A surface rich in proline poses an awkward chemical problem: its rings are nonpolar, yet they are small, and their backbone nitrogens cannot donate hydrogen bonds. The target here, a eukaryotic ABM domain-containing protein, mixes such rings with polar, charged and other hydrophobic side chains across a site built from loops, helices and strands. The binder, a nanobody, has to accommodate them all.

Target sequence: MVYTIVVHLQALPDKVEEVKQKLKEASEVYRKDQETIDWFVMQDPKDETKFCIVERYEKESSQQYHLNNPTFDPYVVPRLANDMDLTRWEEF

Starting nanobody: EVQLVESGGGLVQPGRSLTLSCAASGFTFDGYLMGWYRQAPGKQRELVAAIADSRIFYADSVKGRFTISRDNAKNSIYLQMNSLRPEDTALYYCAALDLWDYKTYWGQGTQVTVSS

Here is the predicted structure of the unmutated complex.
Amino acid sequence: MVYTIVVHLQALPDKVEEVKQKLKEASEVYRKDQETIDWFVMQDPKDETKFCIVERYEKESSQQYHLNNPTFDPYVVPRLANDMDLTRWEEF
Amino acid sequence: EVQLVESGGGLVQPGRSLTLSCAASGFTFDGYLMGWYRQAPGKQRELVAAIADSRIFYADSVKGRFTISRDNAKNSIYLQMNSLRPEDTALYYCAALDLWDYKTYWGQGTQVTVSS
């Protein structure tokens, strides 16, 4: 059963392009992680500061491969307006 | 409750060194990205250095001059700052990112001022 994580985040207004670029780079790296089905990013069409990440794993424990590689997190965090919002789902 | 308390800031002359400390409580470092960030007046907060288990990250501007380290027994992280420059002047924050739920915790900051 596919284990899915949805993350909502908001960039500071003057950091939108930097966050977008970092998230694009992150998606190219992370979707190749072991047991990762997909890892992609979306931008709110009505509010350019808002982004959504969808992480799709073979199972809940598969997330550990992503957690072992926090390459982009140090650079994205200081460019955010607030805390990220993470929710967890199972696909059917 | 997660708490982060920075110390070690001060006024120093260019070329000198300082060590910053961050004492953490309410959690252990497993599953966290621990880091130092800084914010200069009129600028946005930026990464200085971060550490997660076997991985260490530095901003390009501090590579070779600053060293982040971690002491799990004291539940603390440190930033050794050598060859300080006026552009290193900033409020330095300790931060903890929970990698599992993406919650970030920030300390109150410690001021570092590098001036003649």

All structures here are predicted, and every outcome is computed from them rather than measured. Numbering runs sequentially along each chain and follows no antibody scheme.

In the starting model, the nanobody's Leu33 (CDR1), Leu47 (framework), Ala50 and Phe57 (both CDR2) gather around target Pro74. From CDR3, Trp100 lies against target Gln63, Leu67 and Arg88, while Tyr102 meets target Val7, Met84 and Leu86. Each round edits the baseline, the best design so far, and is compared with it.

Round 1 makes the edit Y58R in CDR2, and the variant matches the baseline in silico. Tyrosine and arginine alike only graze target Tyr75, which suggests that this position is too peripheral for a new charge to matter. The starting design remains the baseline.

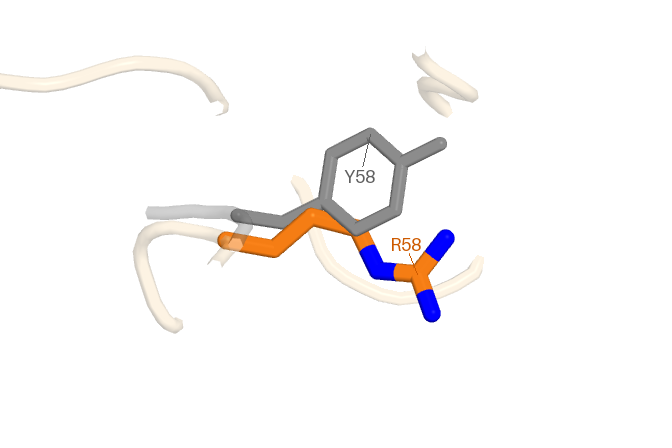
The Y58R edit, with the old side chain gray and the new one orange; target residues, blue in close-ups, are too distant to appear here. Only one of the repeated predictions is pictured each time, with dashes for its possible hydrogen bonds; some don't hold up in repeat predictions, and the text doesn't count them.

Round 2 combines R55E in CDR2 with D101G in CDR3 and underperforms the baseline by a wide margin. Arg55 had hydrogen-bonded to target Asn69 and Thr71, while Asp101 had only brushed target Leu86 and Arg88. The variant cannot be placed reliably on the target, so its contacts are unknown. Charge reversal or a more flexible CDR3 could be responsible, and both edits are dropped.

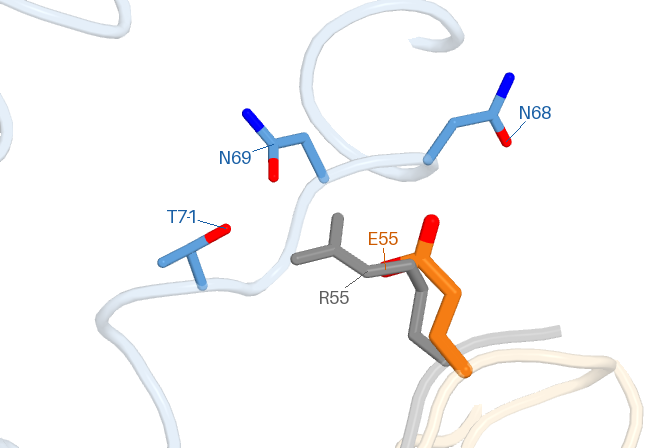
The R55E edit, laid onto the earlier design's pose, beside target Asn68, Asn69 and Thr71.

In round 3, the CDR2 edit A50V underperforms in silico. Valine rests on target Pro74 just as alanine does, but binder Phe57 loses target Pro70 and binder Trp106 loses target Val77. The added bulk probably nudges the surfaces out of register, and Ala50 stays.

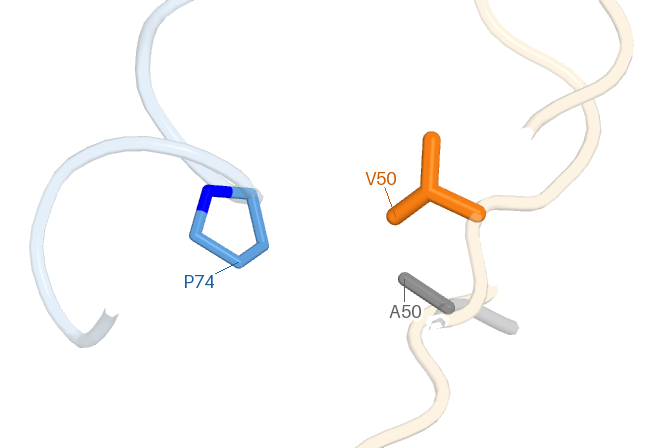
The A50V edit next to target Pro74.

Round 4 tries W100K in CDR3 and comes out level with the baseline. Lysine gives up the indole's packing against target Gln63, Leu67 and Arg88 but keeps the backbone hydrogen bond to Arg88. The large ring thus appears dispensable in this setting, though with nothing gained the edit is not kept.

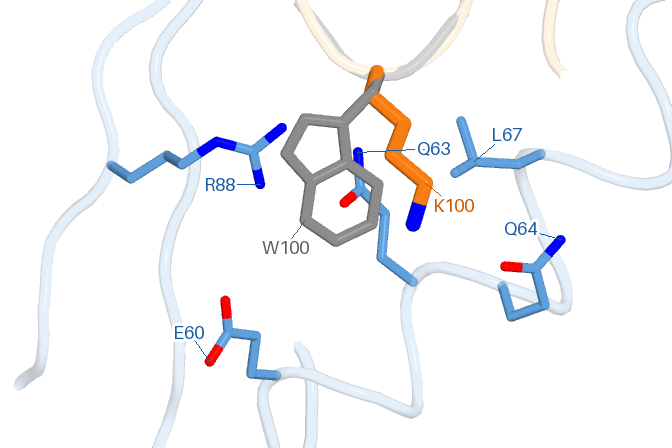
The W100K edit among target Glu60, Gln63, Gln64, Leu67 and Arg88.

With R55S, round 5 neither outperforms nor underperforms the baseline. The short serine makes no lasting contact, so the hydrogen bonds to target Asn69 and Thr71 disappear at no evident cost. Such bonds often contribute little on a surface, where water can satisfy the same groups. The baseline is unchanged.

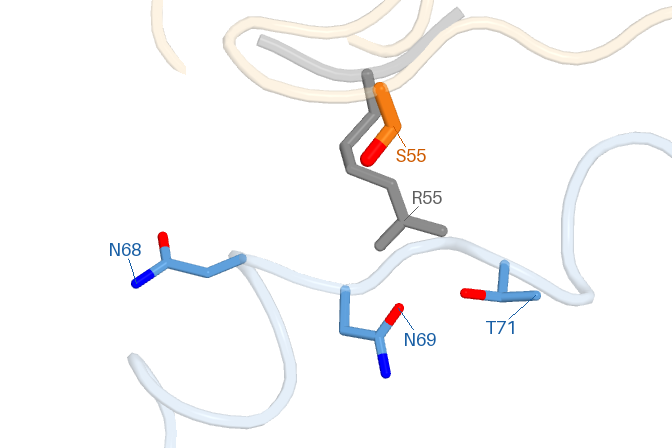
The R55S edit near target Asn68, Asn69 and Thr71.

Round 6 introduces Y58E, which ties with the baseline in silico. Glutamate, like tyrosine, only skims target Tyr75. Either sign of charge is therefore tolerated at binder position 58, as expected at the fringe of an interface, and the tyrosine is retained.

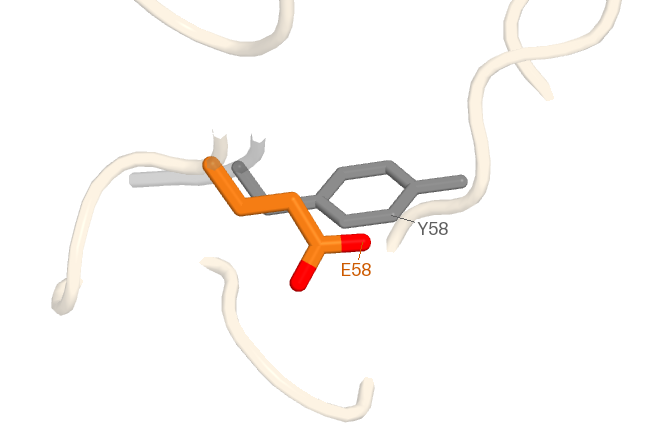
The Y58E edit, with no target residue near enough to be drawn.

Round 7 pairs R55Y with W100P, and the pair underperforms. Tyr55 replaces arginine's hydrogen bonds with packing against target Asn69 and Pro70. Pro100 touches target Leu67 and makes backbone hydrogen bonds to Gln63 and Arg88, but lacks tryptophan's packing on those two. Elsewhere, binder Tyr102 gains a hydrogen bond to target Glu55 and binder Thr104 reaches target Val77, while binder Leu33 loses target Asp73. Proline may distort CDR3, but this round cannot separate the edits, and the variant is discarded.

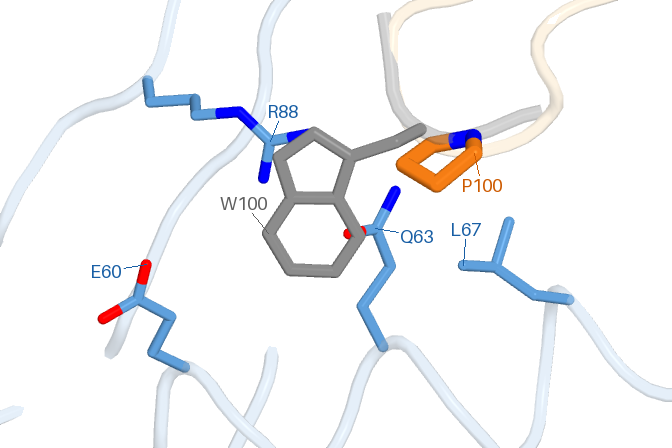
The W100P edit with target Glu60, Gln63, Leu67 and Arg88.

The edit in round 8, L33Y in CDR1, underperforms the baseline. Both side chains lie against target Asp73 and Pro74, so the larger ring finds no new partner. Binder Tyr102 picks up a hydrogen bond to target Glu55, but binder Phe57 loses Pro70, as it did with A50V. Crowding near target Pro74 is a plausible common cause, and Leu33 stays.

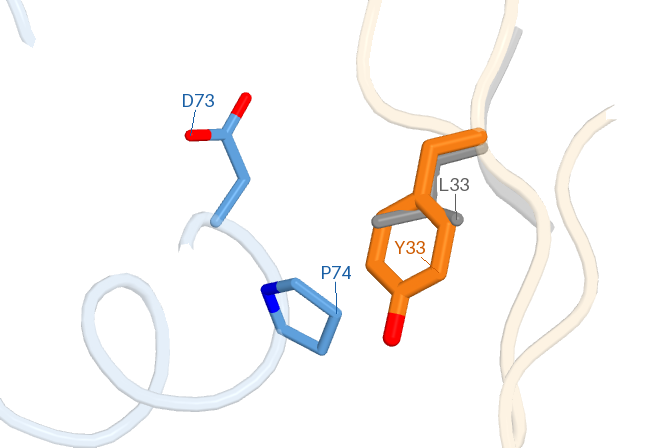
The L33Y edit beside target Asp73 and Pro74.

Round 9 makes A52V and R55Y together in CDR2, and the variant outperforms the baseline in silico. Where Ala52 scarcely reached target Pro70, Val52 sits against both Pro70 and Pro74. Tyr55 leans on target Thr71 in place of arginine's hydrogen bonds. The effects spread: binder Leu47 leaves target Pro74 and Tyr75 for Pro78, which binder Tyr37 releases, and target Asp73 gains packing from binder Leu99 and a hydrogen bond from binder Tyr102. Valine plausibly fills a nonpolar gap between the proline rings, although neither edit can be credited alone. Both enter the new baseline.

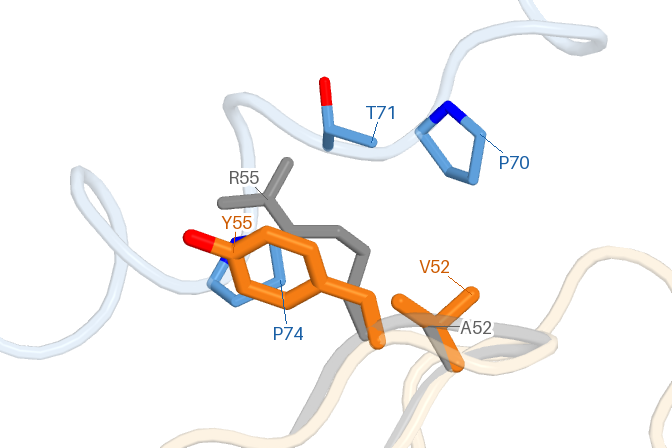
The R55Y and A52V edits, with the old binder laid onto the new pose, near target Pro70, Thr71 and Pro74.

In round 10, Y102R in CDR3 underperforms. Arginine keeps tyrosine's contacts with target Val7, Met84 and Leu86, forms a salt bridge with Asp73 in place of the hydrogen bond and packing there, and hydrogen-bonds to His66. Binder Phe57, Leu97 and Leu99 even gain contacts with target Thr71, Asp73 and Leu67, respectively. The contacts alone do not explain the loss. One possibility is that stripping water from a charge beside hydrophobic residues costs more than the salt bridge returns. Tyr102 is kept.

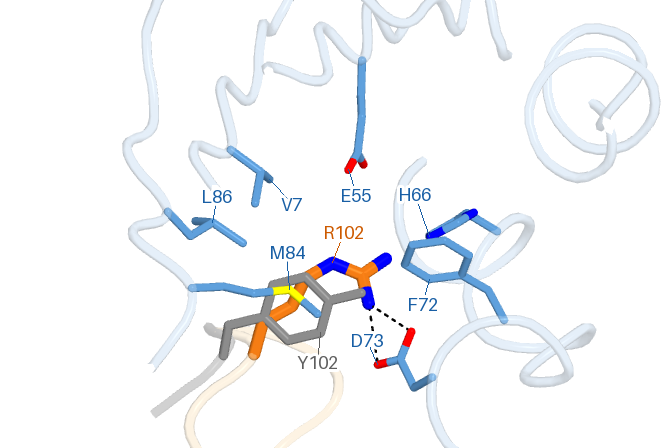
The Y102R edit amid target Val7, His66, Asp73, Met84 and Leu86.

Round 11 joins L33Y to the CDR3 edit T104P, and the result underperforms in silico. Tyr33 again covers the same target residues as leucine, Asp73 and Pro74. Pro104 settles against target Asp83, which threonine only brushed, but binder Tyr102 loses target Val7. Since L33Y was unfavorable alone, it may account for the decline, leaving the proline's own effect uncertain. Neither is adopted.

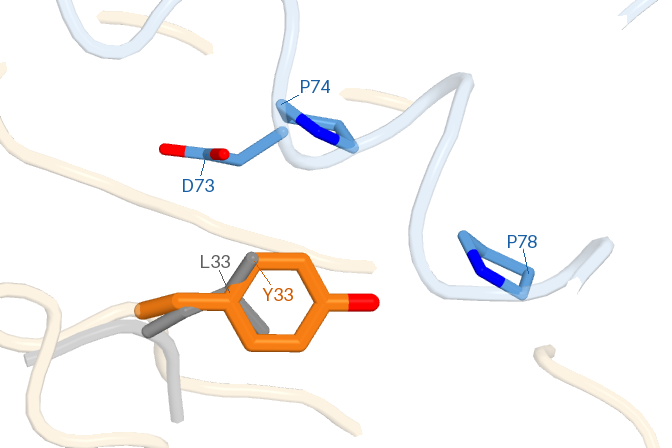
The L33Y edit with target Asp73, Pro74 and Pro78.

Round 12 tests D53N in CDR2 and performs on a par with the baseline. Aspartate lightly touches target Pro70, and asparagine adds only equally faint contact with Leu67 and Asn68. The negative charge seems to matter little here, and Asp53 remains.

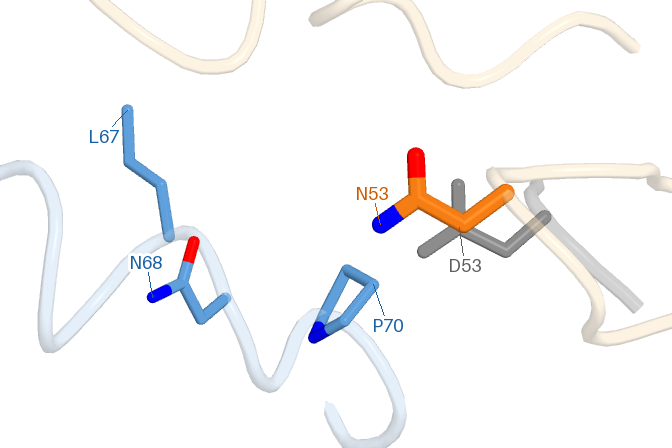
The D53N edit near target Leu67, Asn68 and Pro70.

Y55I, the edit of round 13, outperforms the baseline. Tyrosine rested on target Thr71 alone, whereas isoleucine engages both Pro70 and Thr71; meanwhile, binder Tyr102 loses its packing against target Asp73. Because this is a single edit, the gain belongs to position 55. A compact, branched hydrocarbon probably fits this target loop more closely than a long, flat phenol does. Ile55 is carried forward.

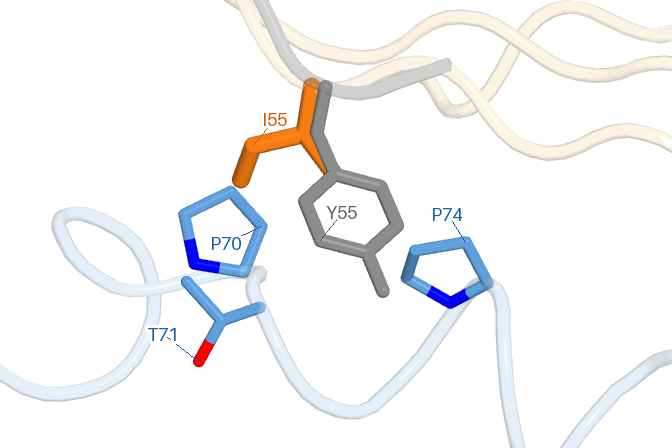
The Y55I edit beside target Pro70, Thr71 and Pro74.

Round 14 makes V52L, which underperforms severely in silico. Valine spans target Pro70 and Pro74, but leucine holds only Pro70, and the neighboring binder residue Ile55 loses its own contact with that ring. Both side chains are hydrophobic, so shape is the likely explanation: leucine is longer and branches farther from the backbone, and it apparently cannot sit between the prolines. The baseline keeps Val52.

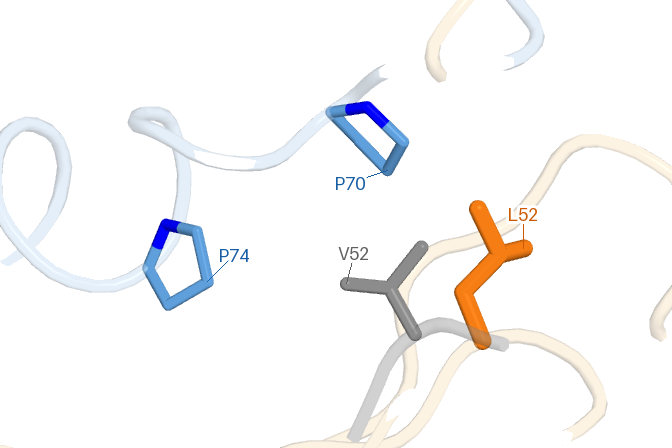
The V52L edit with target Pro70 and Pro74.

In round 15, W100Y leaves computed performance essentially unchanged. Tyrosine preserves the packing and backbone hydrogen bond at target Arg88 but gives up tryptophan's contacts with Gln63 and Leu67, while binder Phe57 gains target Tyr75. As with lysine, the indole's full footprint seems unnecessary. Trp100 stays in place.

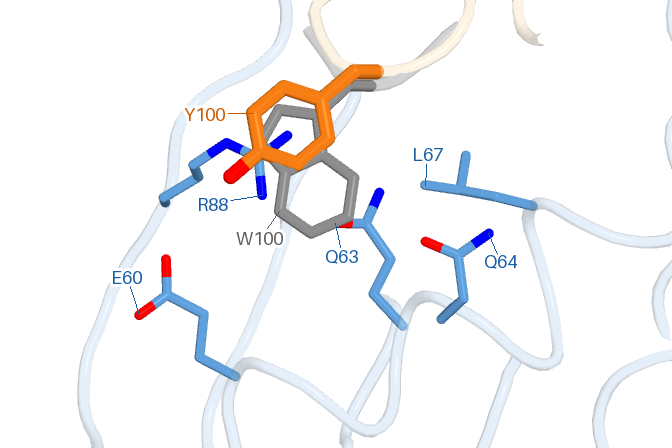
The W100Y edit among target Glu60, Gln63, Gln64, Leu67 and Arg88.

Round 16 places L97E in CDR3, and the variant greatly underperforms the baseline. At this stage Leu97 only grazes target Val77 and Met84, but glutamate presses against target Asp73, bringing negative charges together. Binder Leu33, Val52 and Ile55 lose target Asp73, Pro74 and Thr71, respectively. In the framework, Tyr37 regains target Pro78, and Gln44 gains contacts with target Leu12 and Asp14. Repulsion probably tilts the nanobody away from the proline-rich stretch, so even a lightly engaged position can be sensitive to charge. The edit is rejected.

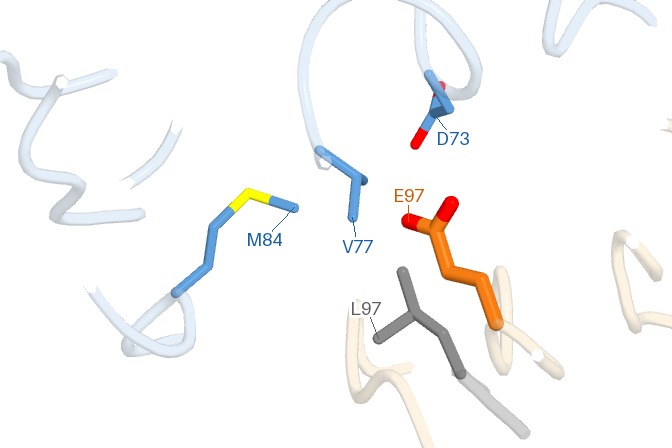
The L97E edit near target Asp73, Val77 and Met84.

With F57Y in CDR2, round 17 outperforms the baseline in silico. Phenylalanine lay against target Pro74 and Pro78; tyrosine keeps only Pro78, and binder Ile55 now reaches Pro74. No hydrogen bond appears for the added hydroxyl, so the contacts explain the gain only in part. The more polar ring may shift toward solvent and let the isoleucine settle further in. Tyr57 joins the baseline.

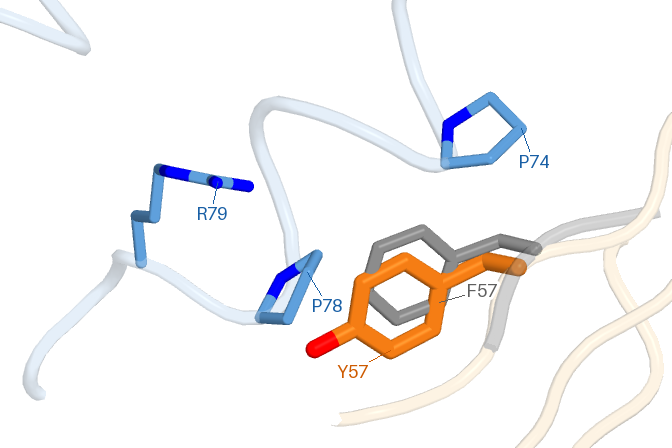
The F57Y edit beside target Pro74, Pro78 and Arg79.

Round 18 tries W100L, and it underperforms. Leucine retains the backbone hydrogen bonds to target Gln63 and Arg88 and the contact with Leu67, but no longer packs against Gln63 or Arg88. That loss is an incomplete explanation, because lysine gave up the same packing without penalty on an earlier baseline. These polar surroundings may prefer a side chain with some polar character, as tryptophan, tyrosine and lysine all have. The edit is set aside.

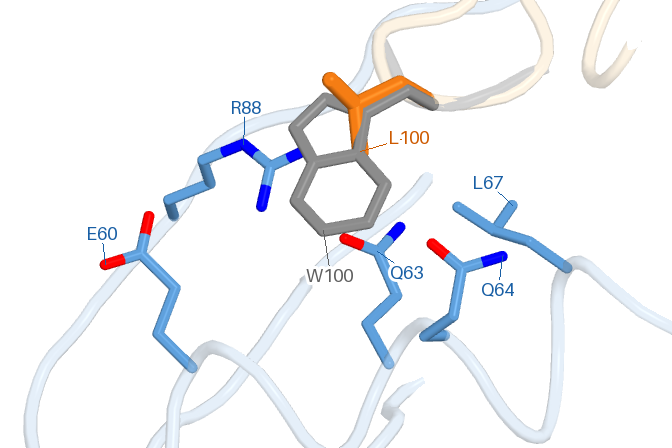
The W100L edit with target Glu60, Gln63, Gln64, Leu67 and Arg88.

The best design overall is the baseline set in round 17. It carries A52V, R55I (by way of tyrosine) and F57Y, all in CDR2. It far outperforms the starting nanobody in silico, and its interface is predicted with confidence.

Final sequence: EVQLVESGGGLVQPGRSLTLSCAASGFTFDGYLMGWYRQAPGKQRELVAAIVDSIIYYADSVKGRFTISRDNAKNSIYLQMNSLRPEDTALYYCAALDLWDYKTYWGQGTQVTVSS

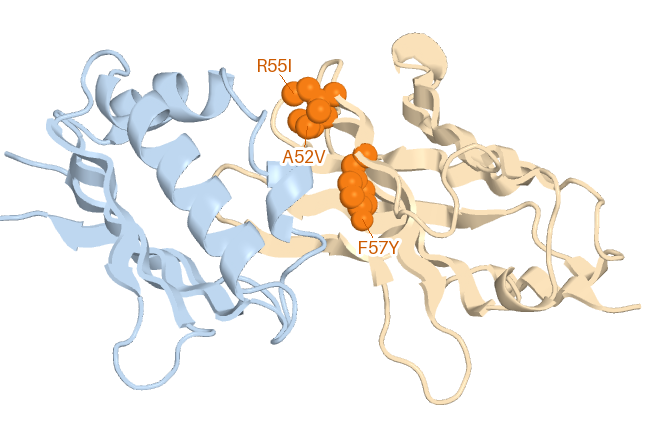
The whole final complex, with the target pale blue, the binder pale orange and the side chains that differ from the start as orange spheres.

The predictions favor a binder that covers the target's prolines with closely fitted, largely nonpolar side chains. Binder Val52 spans target Pro70 and Pro74, Ile55 covers both along with Thr71, and Tyr57 and Leu47 meet target Pro78. Binder Leu33 and Leu99 flank target Asp73. At binder position 102, a neutral aromatic is favored, lying on target Val7, Met84 and Leu86 while hydrogen-bonding to Asp73. Binder position 100 holds target Arg88 through its backbone and accepts tryptophan, tyrosine or lysine, and positions 53 and 58 tolerate the charge changes tried.

The predictions disfavor extra bulk near target Pro74, whether tyrosine at binder position 33, valine at 50 or, most sharply, leucine at 52. They also count against leucine at 100, arginine at 102 despite its salt bridge, and especially a negative charge at 97, next to the target's Asp73.